Reading nanobody mutations against a bacterial O-methyltransferase

The target, a bacterial ubiquinone biosynthesis O-methyltransferase or one domain of it: MNFLNYKTIDYPDIIIDETPIAETFDIILAEQVWEHLKYPRRGAVNCLKMLNPGGYLMITTPFLVRRHPHPTDCTRWTDEGLKYFLEDAGFPLENISVGSWGNLGAVISNLTQWVEYDRSHNAVHPLTNDPLFPIAVWALAKKA

The starting nanobody: EVQLVESGGGLVQAGGSLRLSCVASGITDGLKAMAWYRQPPGNERDWVATIYMDTTIYADSVKGRFTVSRDNAKNTLYLQMNSLEPEDTATYYCWDILRRIWGQGTLVTVSS

Predicted complex (target, then binder):
């Protein structure tokens, strides 16, 4: 498959839960969009319509991080919750892969300040993943 | 500002292996969404693989032979190519999907 037709969704530049874009795409990527949507199910249905058959929706969205309105902060999912959310929107369950990223140290660090990765000072990057402590969850969902 | 530099290309016999690297500079928040593309001589650019967070997807022509991995501590994306065939001959490019930046490419030639 040639993935020549990408669409990146950037909130609030594109408010995907209101109106689908008339064009269709092979890949839709929506990083850190979904927690801001007032009507995320409408957004998922719109993304399904905007995909060519066999195309992919790629989502990353926060879970265990403090609220960050911009101007809204509405919904958080576990990775399991995101899977069933996408199935309910119309993606076949067998076509949905989910996962998470984070660990206890990363969760604690982000409670008090936004900890920036800094390679120049041997700064800690959260390289160890513990699925009990996700700061973010993601999904890859294929349209039939 | 942000630059991608591929390396590891070269001449290899059919059935051989190569490991390509794509080093990103000017990045402080890691490699989240990356892809490998290839352009065979005289042909259009073809998608090879995409890594998004901890998931990877591959073109059918390379499944089972190619593996993508990432080392965020080194800001490096890898493509391990095994069981190479002459049709894998191409210039290989890494692509940062979110930043929309291409690398310069590294040539892989597979001789029969």
């Amino acid at each position: 498959m040639n993935f020549l037709n990408y669409k990146t969704i950037d909130y609030p530049d594109i408010i995907i839960d209101e109106t689908p874009i008339a064009e269709t795409f092979d890949i839709i990527l929506a990083e850190q969009v979904w927690e801001h949507l007032k009507y995320p199910r409408r957004g998922a249905v719109n993304c399904l319509k905007m995909l060519n058959p066999g195309g992919y929706l790629m989502i990353t969205t926060p879970f265990l991080v403090r609220r960050h309105p911009h101007p809204t902060d509405c919904t958080r999912w576990t990775d399991e919750g995101l899977k069933y959310f996408l199935e309910d929107a119309g993606f076949p369950l067998e076509n949905i892969s989910v996962g998470s990223w984070g660990n206890l140290g990363a969760v604690i660090s982000n409670l008090t300040q936004w900890v920036e990765y800094d390679r120049s000072h041997n700064a800690v990057h959260p390289l160890t993943n513990d699925p009990l402590f996700p700061i973010a969850v993601w999904a890859l969902a294929k349209k039939a | 500002e942000v630059q991608l530099v591929e390396s590891g290309g070269g001449l290899v016999q059919a059935g051989g292996s190569l490991r390509l690297s794509c080093v990103a500079s000017g990045i402080t928040d890691g490699l989240k969404a990356m892809a490998w593309y290839r352009q065979p001589p005289g042909n259009e650019r073809d998608w090879v693989a995409t890594i998004y967070m901890d998931t990877t997807i591959y073109a059918d022509s390379v499944k089972g032979r190619f593996t993508v991995s990432r080392d965020n501590a080194k800001n490096t994306l890898y493509l391990q190519m095994n069981s190479l065939e002459p049709e894998d001959t191409a210039t290989y490019y890494c692509w940062d999907i979110l930043r929309r930046i291409w690398g310069q490419g590294t040539l892989v030639t597979v001789s029969s």

The site is a largely hydrophobic set of target strands, including Y6, L29, Y56, M58, W138 and L140, with acidic E31 among them and the N-terminal loop alongside. At the start, the binder's CDR2 lies against Y56, M58, W138 and L140, its CDR3 meets Y6 and L29, its CDR1 reaches E31, and its framework touches F3. Numbering is sequential along each chain and follows no antibody scheme.

All structures and outcomes here come from a structural model, so they are plausible predictions that no experiment has checked. Each step mutates the incumbent, the best design so far, and is compared with it.

Step 1. What does D54I do in CDR2?

Prediction: Binding is reduced. The binder's D54 rests against target W138, and with isoleucine the model finds no reliable placement for the nanobody. A hydrophobic residue might seem a natural partner for tryptophan, but this loop position may need a polar side chain or tolerate branching poorly. The starting design remains the incumbent.

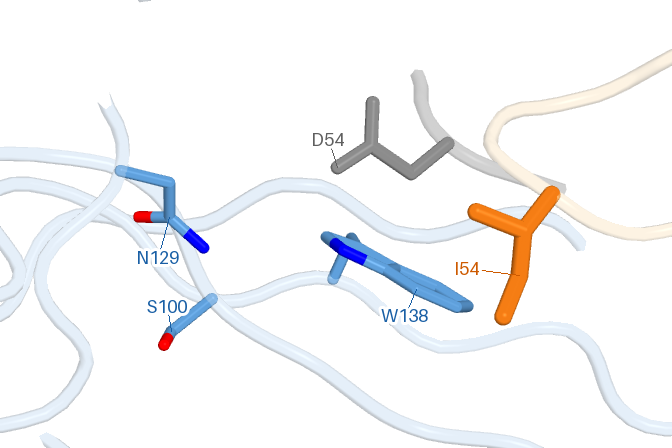
D54I near target S100, N129 and W138, with the old side chain in gray, the new one in orange and target residues in blue. Only one of the repeated predictions is pictured each time, with dashes for its possible hydrogen bonds; the text follows the consensus of the predictions, so the two can differ.

Step 2. How does the neighboring CDR2 mutation T55A fare?

Prediction: Binding is improved, and A55 is carried forward. The binder's threonine touches target L140, whereas alanine touches both L140 and W138. Shedding a hydroxyl and a methyl group probably lets the loop settle closer to these hydrophobic side chains.

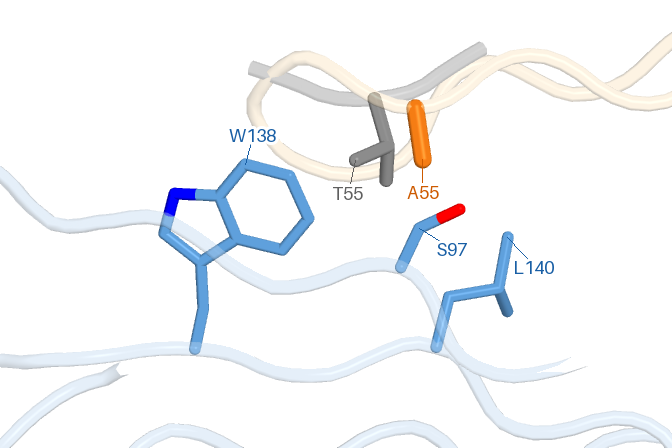
T55A with target S97, W138 and L140.

Step 3. What follows from D29I in CDR1?

Prediction: Binding is essentially unchanged, and the incumbent stays. Neither aspartate nor isoleucine keeps a consistent contact with the target. Elsewhere, binder L31 meets target W101 and binder L98 meets target T8, but these additions bring no clear advantage.

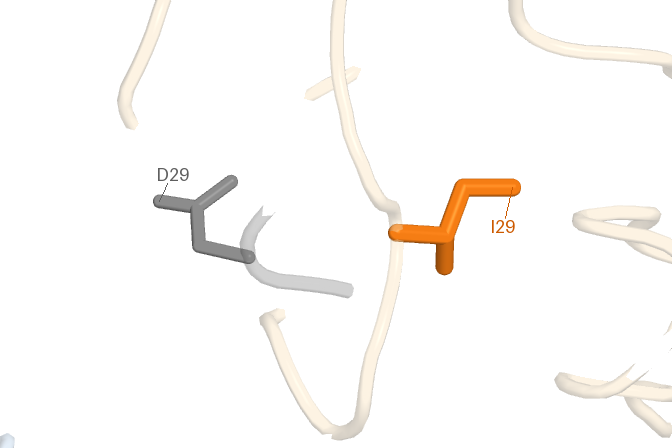
D29I, with the earlier binder superimposed on the new model and no target residue close enough to draw.

Step 4. What is the effect of I57Y in CDR2?

Prediction: The mutation is expected to destabilize the complex severely and is discarded. The binder's I57 lies against target Y56, while the tyrosine variant has no dependable docking arrangement. The space beside Y56 may suit a compact aliphatic group and be too tight for a ring.

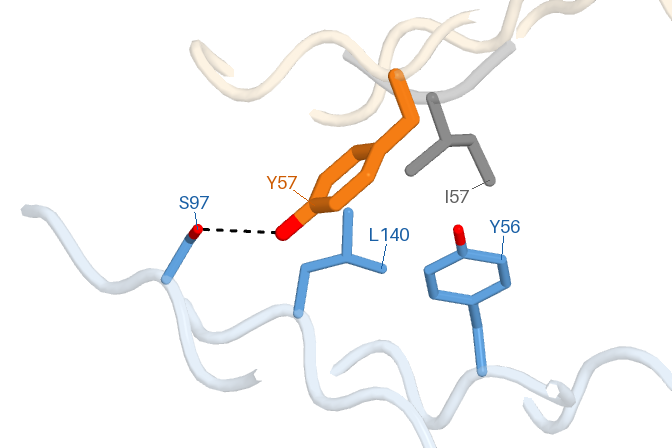
I57Y with target Y56, S97 and L140.

Step 5. What happens with D54S+R100K, in CDR2 and CDR3?

Prediction: The pair is harmless but offers no gain, so it is not kept. Binder S54 only grazes target W138, where aspartate made fuller contact. Binder R100 lies against target Y6 and hydrogen-bonds to it, whereas lysine just brushes T8. Both replacements preserve polarity, which may explain the tolerance, although their separate effects are unknown.

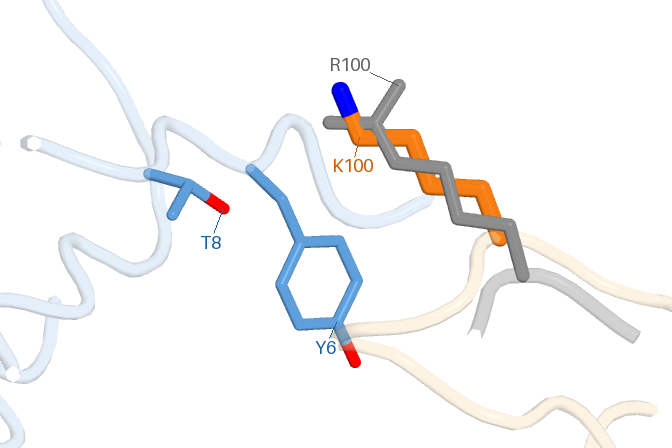
R100K with target Y6 and T8.

Step 6. How does the complex respond to K32Y in CDR1?

Prediction: Binding stays about the same, and K32 remains. The binder's lysine forms a salt bridge with target E31, and tyrosine has no lasting contact to replace it. The bridge therefore seems to contribute little here, perhaps because pairing the charges barely repays the cost of removing their water.

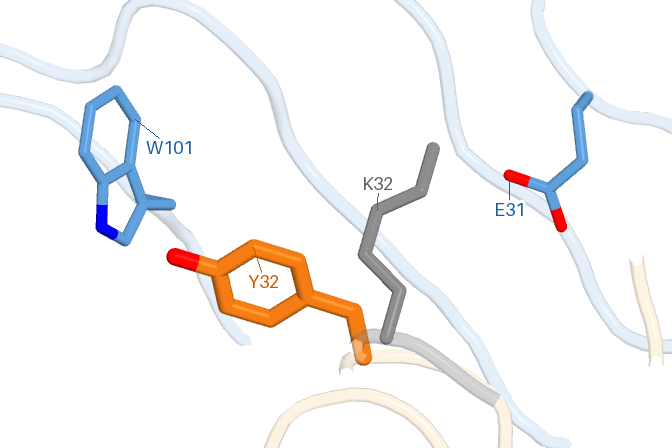
K32Y with target E31 and W101.

Step 7. What does I97L do in CDR3?

Prediction: It gives a large boost to computed binding and becomes the incumbent. In the preceding design, binder I97 touches target L29. Leucine keeps that contact, adds Y6 and M58, and hydrogen-bonds to Y6 through the backbone. Binder W95 also gains contact with target L4 and a hydrogen bond to Y6, while binder R100 bonds to the Y6 backbone. Moving the side-chain branch one carbon outward appears to seat the whole loop better.

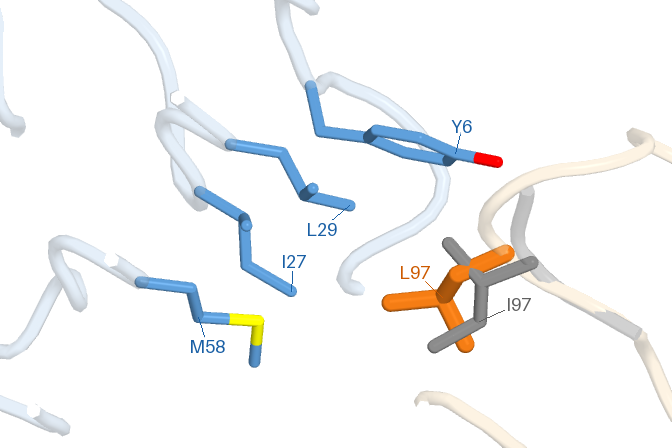
I97L with target Y6, I27, L29 and M58.

Step 8. How does M53L fare in CDR2?

Prediction: Binding is sharply reduced, so M53 stays. The binder's methionine spans target W101 and W138, but leucine reaches only W138. Binder Y52 also loses a hydrogen bond to target E31, and the return of the K32 salt bridge to E31 does not compensate. A long, flexible chain probably fits between the tryptophans better than a shorter, branched one.

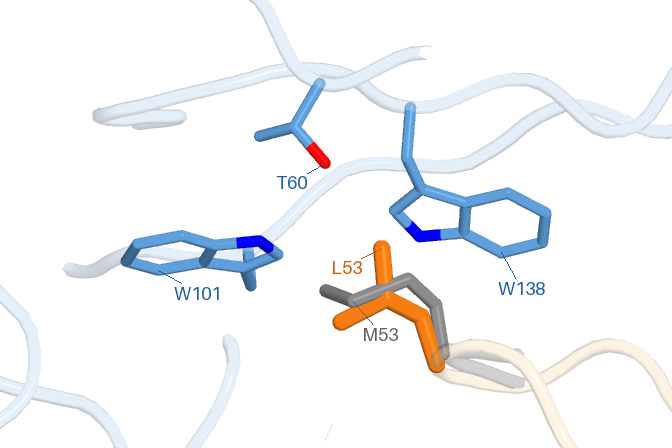
M53L with target T60, W101 and W138.

Step 9. What comes of A55L+I57F, both in CDR2?

Prediction: The combination is very harmful to modelled binding and is dropped. In the incumbent, A55 contacts target W138 and L140, and I57 contacts target F3 and Y56. With both enlarged, the model cannot settle on a binding arrangement. Crowding is a likely reason, consistent with I57Y, but neither mutation can be blamed individually.

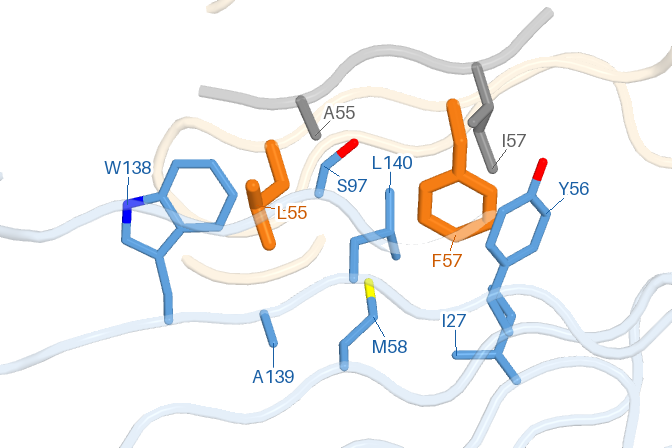
A55L+I57F with target residues including Y56, M58, W138 and L140.

Step 10. What is the result of T28K+R100S, in CDR1 and CDR3?

Prediction: Together they diminish binding, and the incumbent stands. Binder position 28 only skims the target loop around R119, before and after. Serine at 100 hydrogen-bonds to target Y6 but lacks arginine's packing against it. Binder W95 loses its L4 contact and its hydrogen bond to Y6, and binder Y37 loses its bond to the target N2 backbone. New contacts with target F3 and I27 do not make up the difference. A looser hold around Y6 is plausible, though T28K may contribute too.

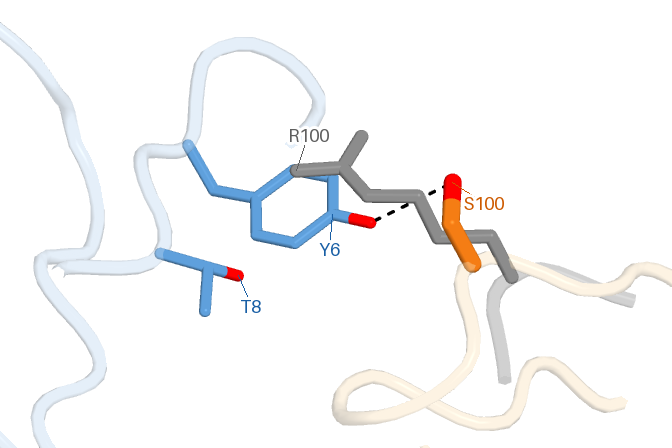
R100S with target Y6 and T8.

Step 11. How does D29S+R99D play out in CDR1 and CDR3?

Prediction: The pair is expected to stabilize the complex, and both mutations are carried forward. Binder position 29 shifts from a glancing contact with target Y117 to one with D118, and position 99 has no persistent contact in either form. Elsewhere, binder K32 regains its salt bridge with target E31 and meets Y117, while binder Y37 settles against target N2. The mutated residues' own contacts do not explain the gain, which may reflect loop shape or charge distribution and cannot be assigned to either one.

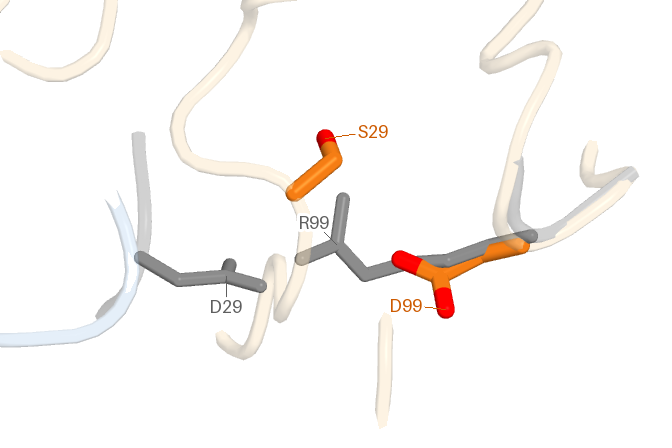
D29S+R99D, with the earlier binder superimposed on the new model and no target residue close enough to draw.

Step 12. What does Y52V do in CDR2?

Prediction: Binding falls steeply, and Y52 is retained. The binder's tyrosine lies against target E31, M58 and I59, with hydrogen bonds to E31, T60 and the backbone of I59 and T60. Valine has neither the reach nor the hydroxyl for this network. The nanobody docks differently, leaving V52 against target I27 and Y56, which suggests that tyrosine anchors the original orientation.

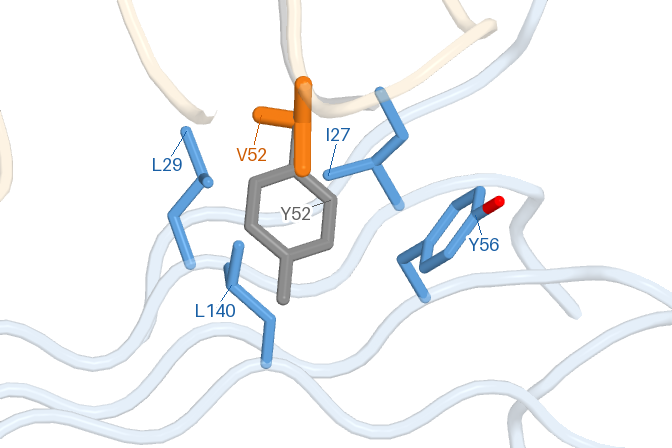
Y52V with target I27, L29, Y56 and L140, the earlier binder superimposed on the new model.

Step 13. What is the effect of R100P in CDR3?

Prediction: Proline is harmful to binding and is not adopted. Binder R100 lies along target Y6 and bonds to its backbone, whereas proline hardly reaches it. Binder W95 loses its hydrogen bond to Y6, Y37 leaves target N2, and M53 leaves target Y117, although L97 gains target I27. Proline's short, rigid ring probably disturbs the loop as well as removing direct contact.

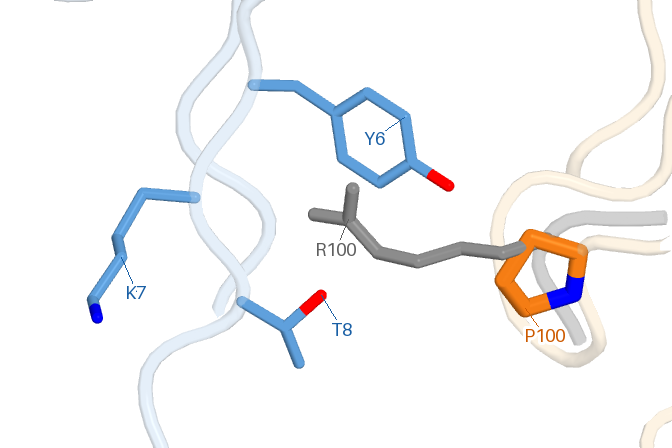
R100P with target Y6, K7 and T8.

Step 14. How does W95M fare at the base of CDR3?

Prediction: It diminishes binding, so W95 stays. The binder's tryptophan covers target L4 and Y6 and hydrogen-bonds to Y6, while methionine keeps only the Y6 packing. Binder L97 loses target M58, Y37 shifts its backbone bond from target N2 to F3, and L98 gains target E31. The broad indole ring and its hydrogen-bond donor seem to suit this spot better than a thin nonpolar chain.

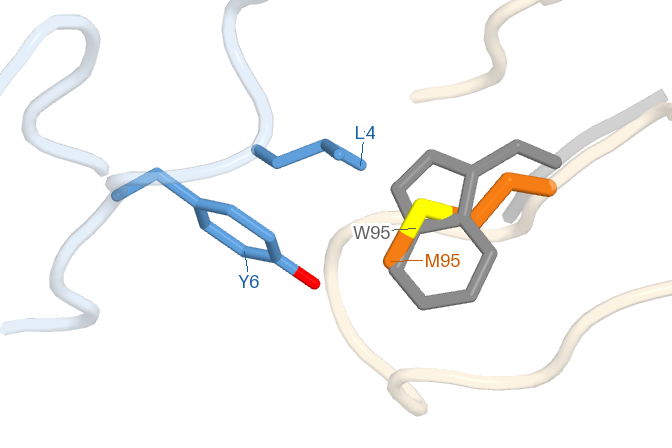
W95M with target L4 and Y6.

Step 15. What happens with D54E in CDR2?

Prediction: Binding is about unchanged, and the incumbent keeps D54. Either acid rests against target W138. Binder R70 and N72 gain hydrogen bonds to target Y117, while binder Y37 loses its packing against N2. Alongside the serine and isoleucine variants, this suggests that polarity matters more than exact length at position 54.

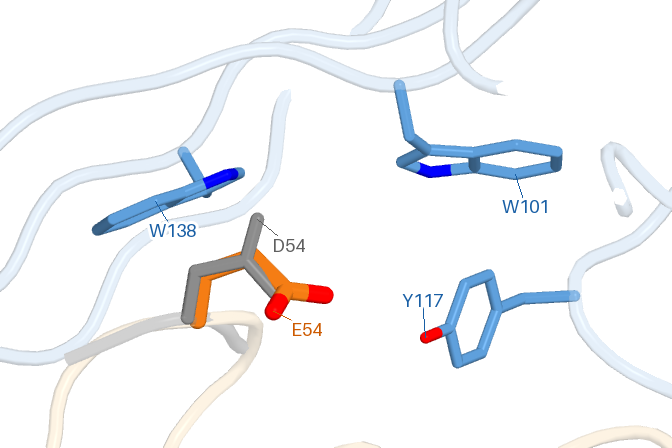
D54E with target W101, Y117 and W138.

Step 16. What follows from L97R+R100K in CDR3?

Prediction: The pair strongly destabilizes the modelled complex and is rejected. Binder L97 and R100 both hold target Y6 in the incumbent. The variant docks differently, with both new residues leaving Y6 for salt bridges to target E31. R97 still touches M58, and K100 meets W101 and Y117. Since R100K was tolerated in an earlier pair, a charge at the hydrophobic position 97 is the likelier cause, though it is not tested alone.

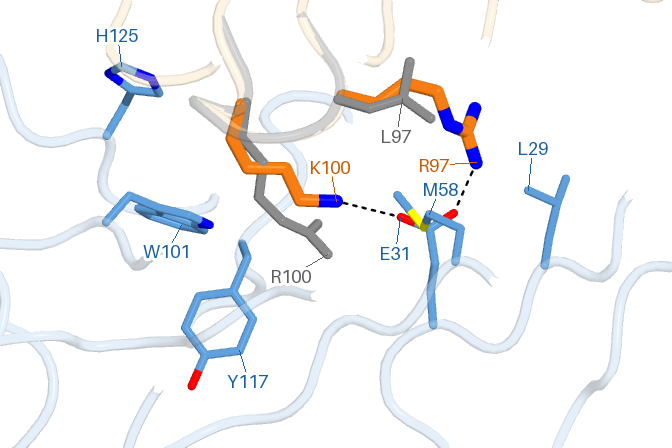
L97R+R100K with target residues including L29, E31, M58, W101 and Y117, the earlier binder superimposed on the new model.

Step 17. What does I27V do in CDR1?

Prediction: It is harmless, with no benefit that would displace the incumbent. The binder's isoleucine only brushes target H121, and valine only brushes R119. One methylene group probably matters little this far toward the edge of the interface.

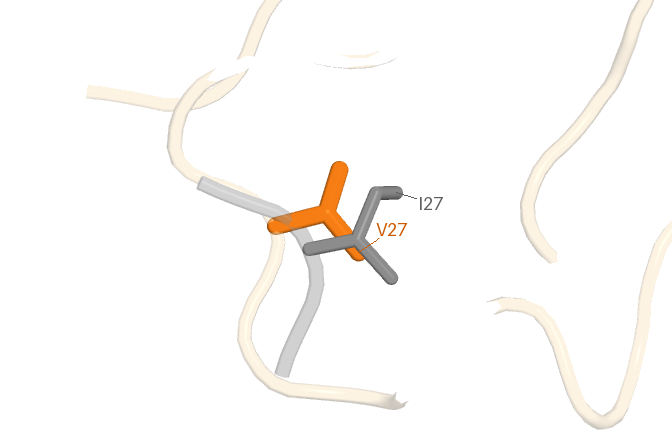
I27V, with no target residue close enough to draw.

Step 18. How does the complex respond to D96L in CDR3?

Prediction: Binding holds roughly level, and D96 stays. Both side chains make only marginal contact with target Y6, so leucine apparently finds little surface to bury. Binder K32 and M53 lose contact with target Y117 at no evident cost.

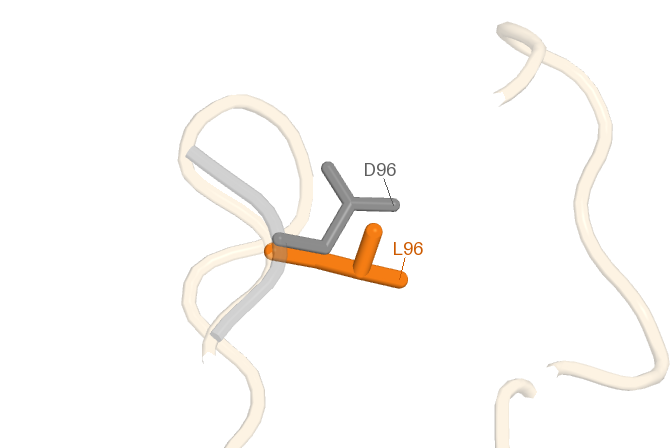
D96L, with no target residue close enough to draw.

The best design overall is the incumbent from step 11, carrying D29S+T55A+I97L+R99D. It has a confidently modelled interface and is predicted to bind far better than the starting nanobody.

Its sequence: EVQLVESGGGLVQAGGSLRLSCVASGITSGLKAMAWYRQPPGNERDWVATIYMDATIYADSVKGRFTVSRDNAKNTLYLQMNSLEPEDTATYYCWDLLDRIWGQGTLVTVSS

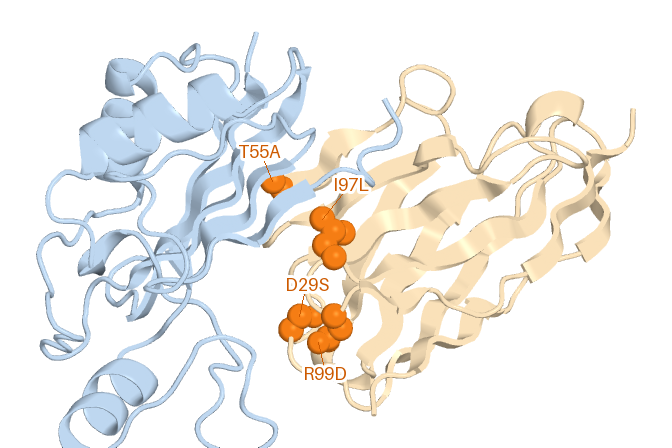
The whole final complex, with the target in pale blue, the binder in pale orange and side chains that differ from the start as orange spheres.

Against this target, the predictions favor a close fit by both CDR2 and CDR3. In CDR2, that means tyrosine at 52 to bond with target E31, I59 and T60, flexible methionine at 53 beside W138, a polar residue at 54, small alanine at 55 against W138 and L140, and compact isoleucine at 57 against Y56. In CDR3, they favor tryptophan at 95, leucine at 97 and a long basic residue such as arginine at 100, all gathered around target Y6, with L97 also reaching M58. Framework Y37, W47 and W102 cover the target's N-terminal loop, although no step tests them.

Binder positions 27, 29, 32 and 96 appear more forgiving, and S29 with D99 is favored as a pair. The predictions argue against aromatic bulk at 57, shrinking the side chains at 52 or 95, branched hydrophobic residues at 53 or 54, proline at 100 and, less certainly, charge at 97. Salt bridges to target E31 are no substitute in these models for well-fitted packing and hydrogen bonds.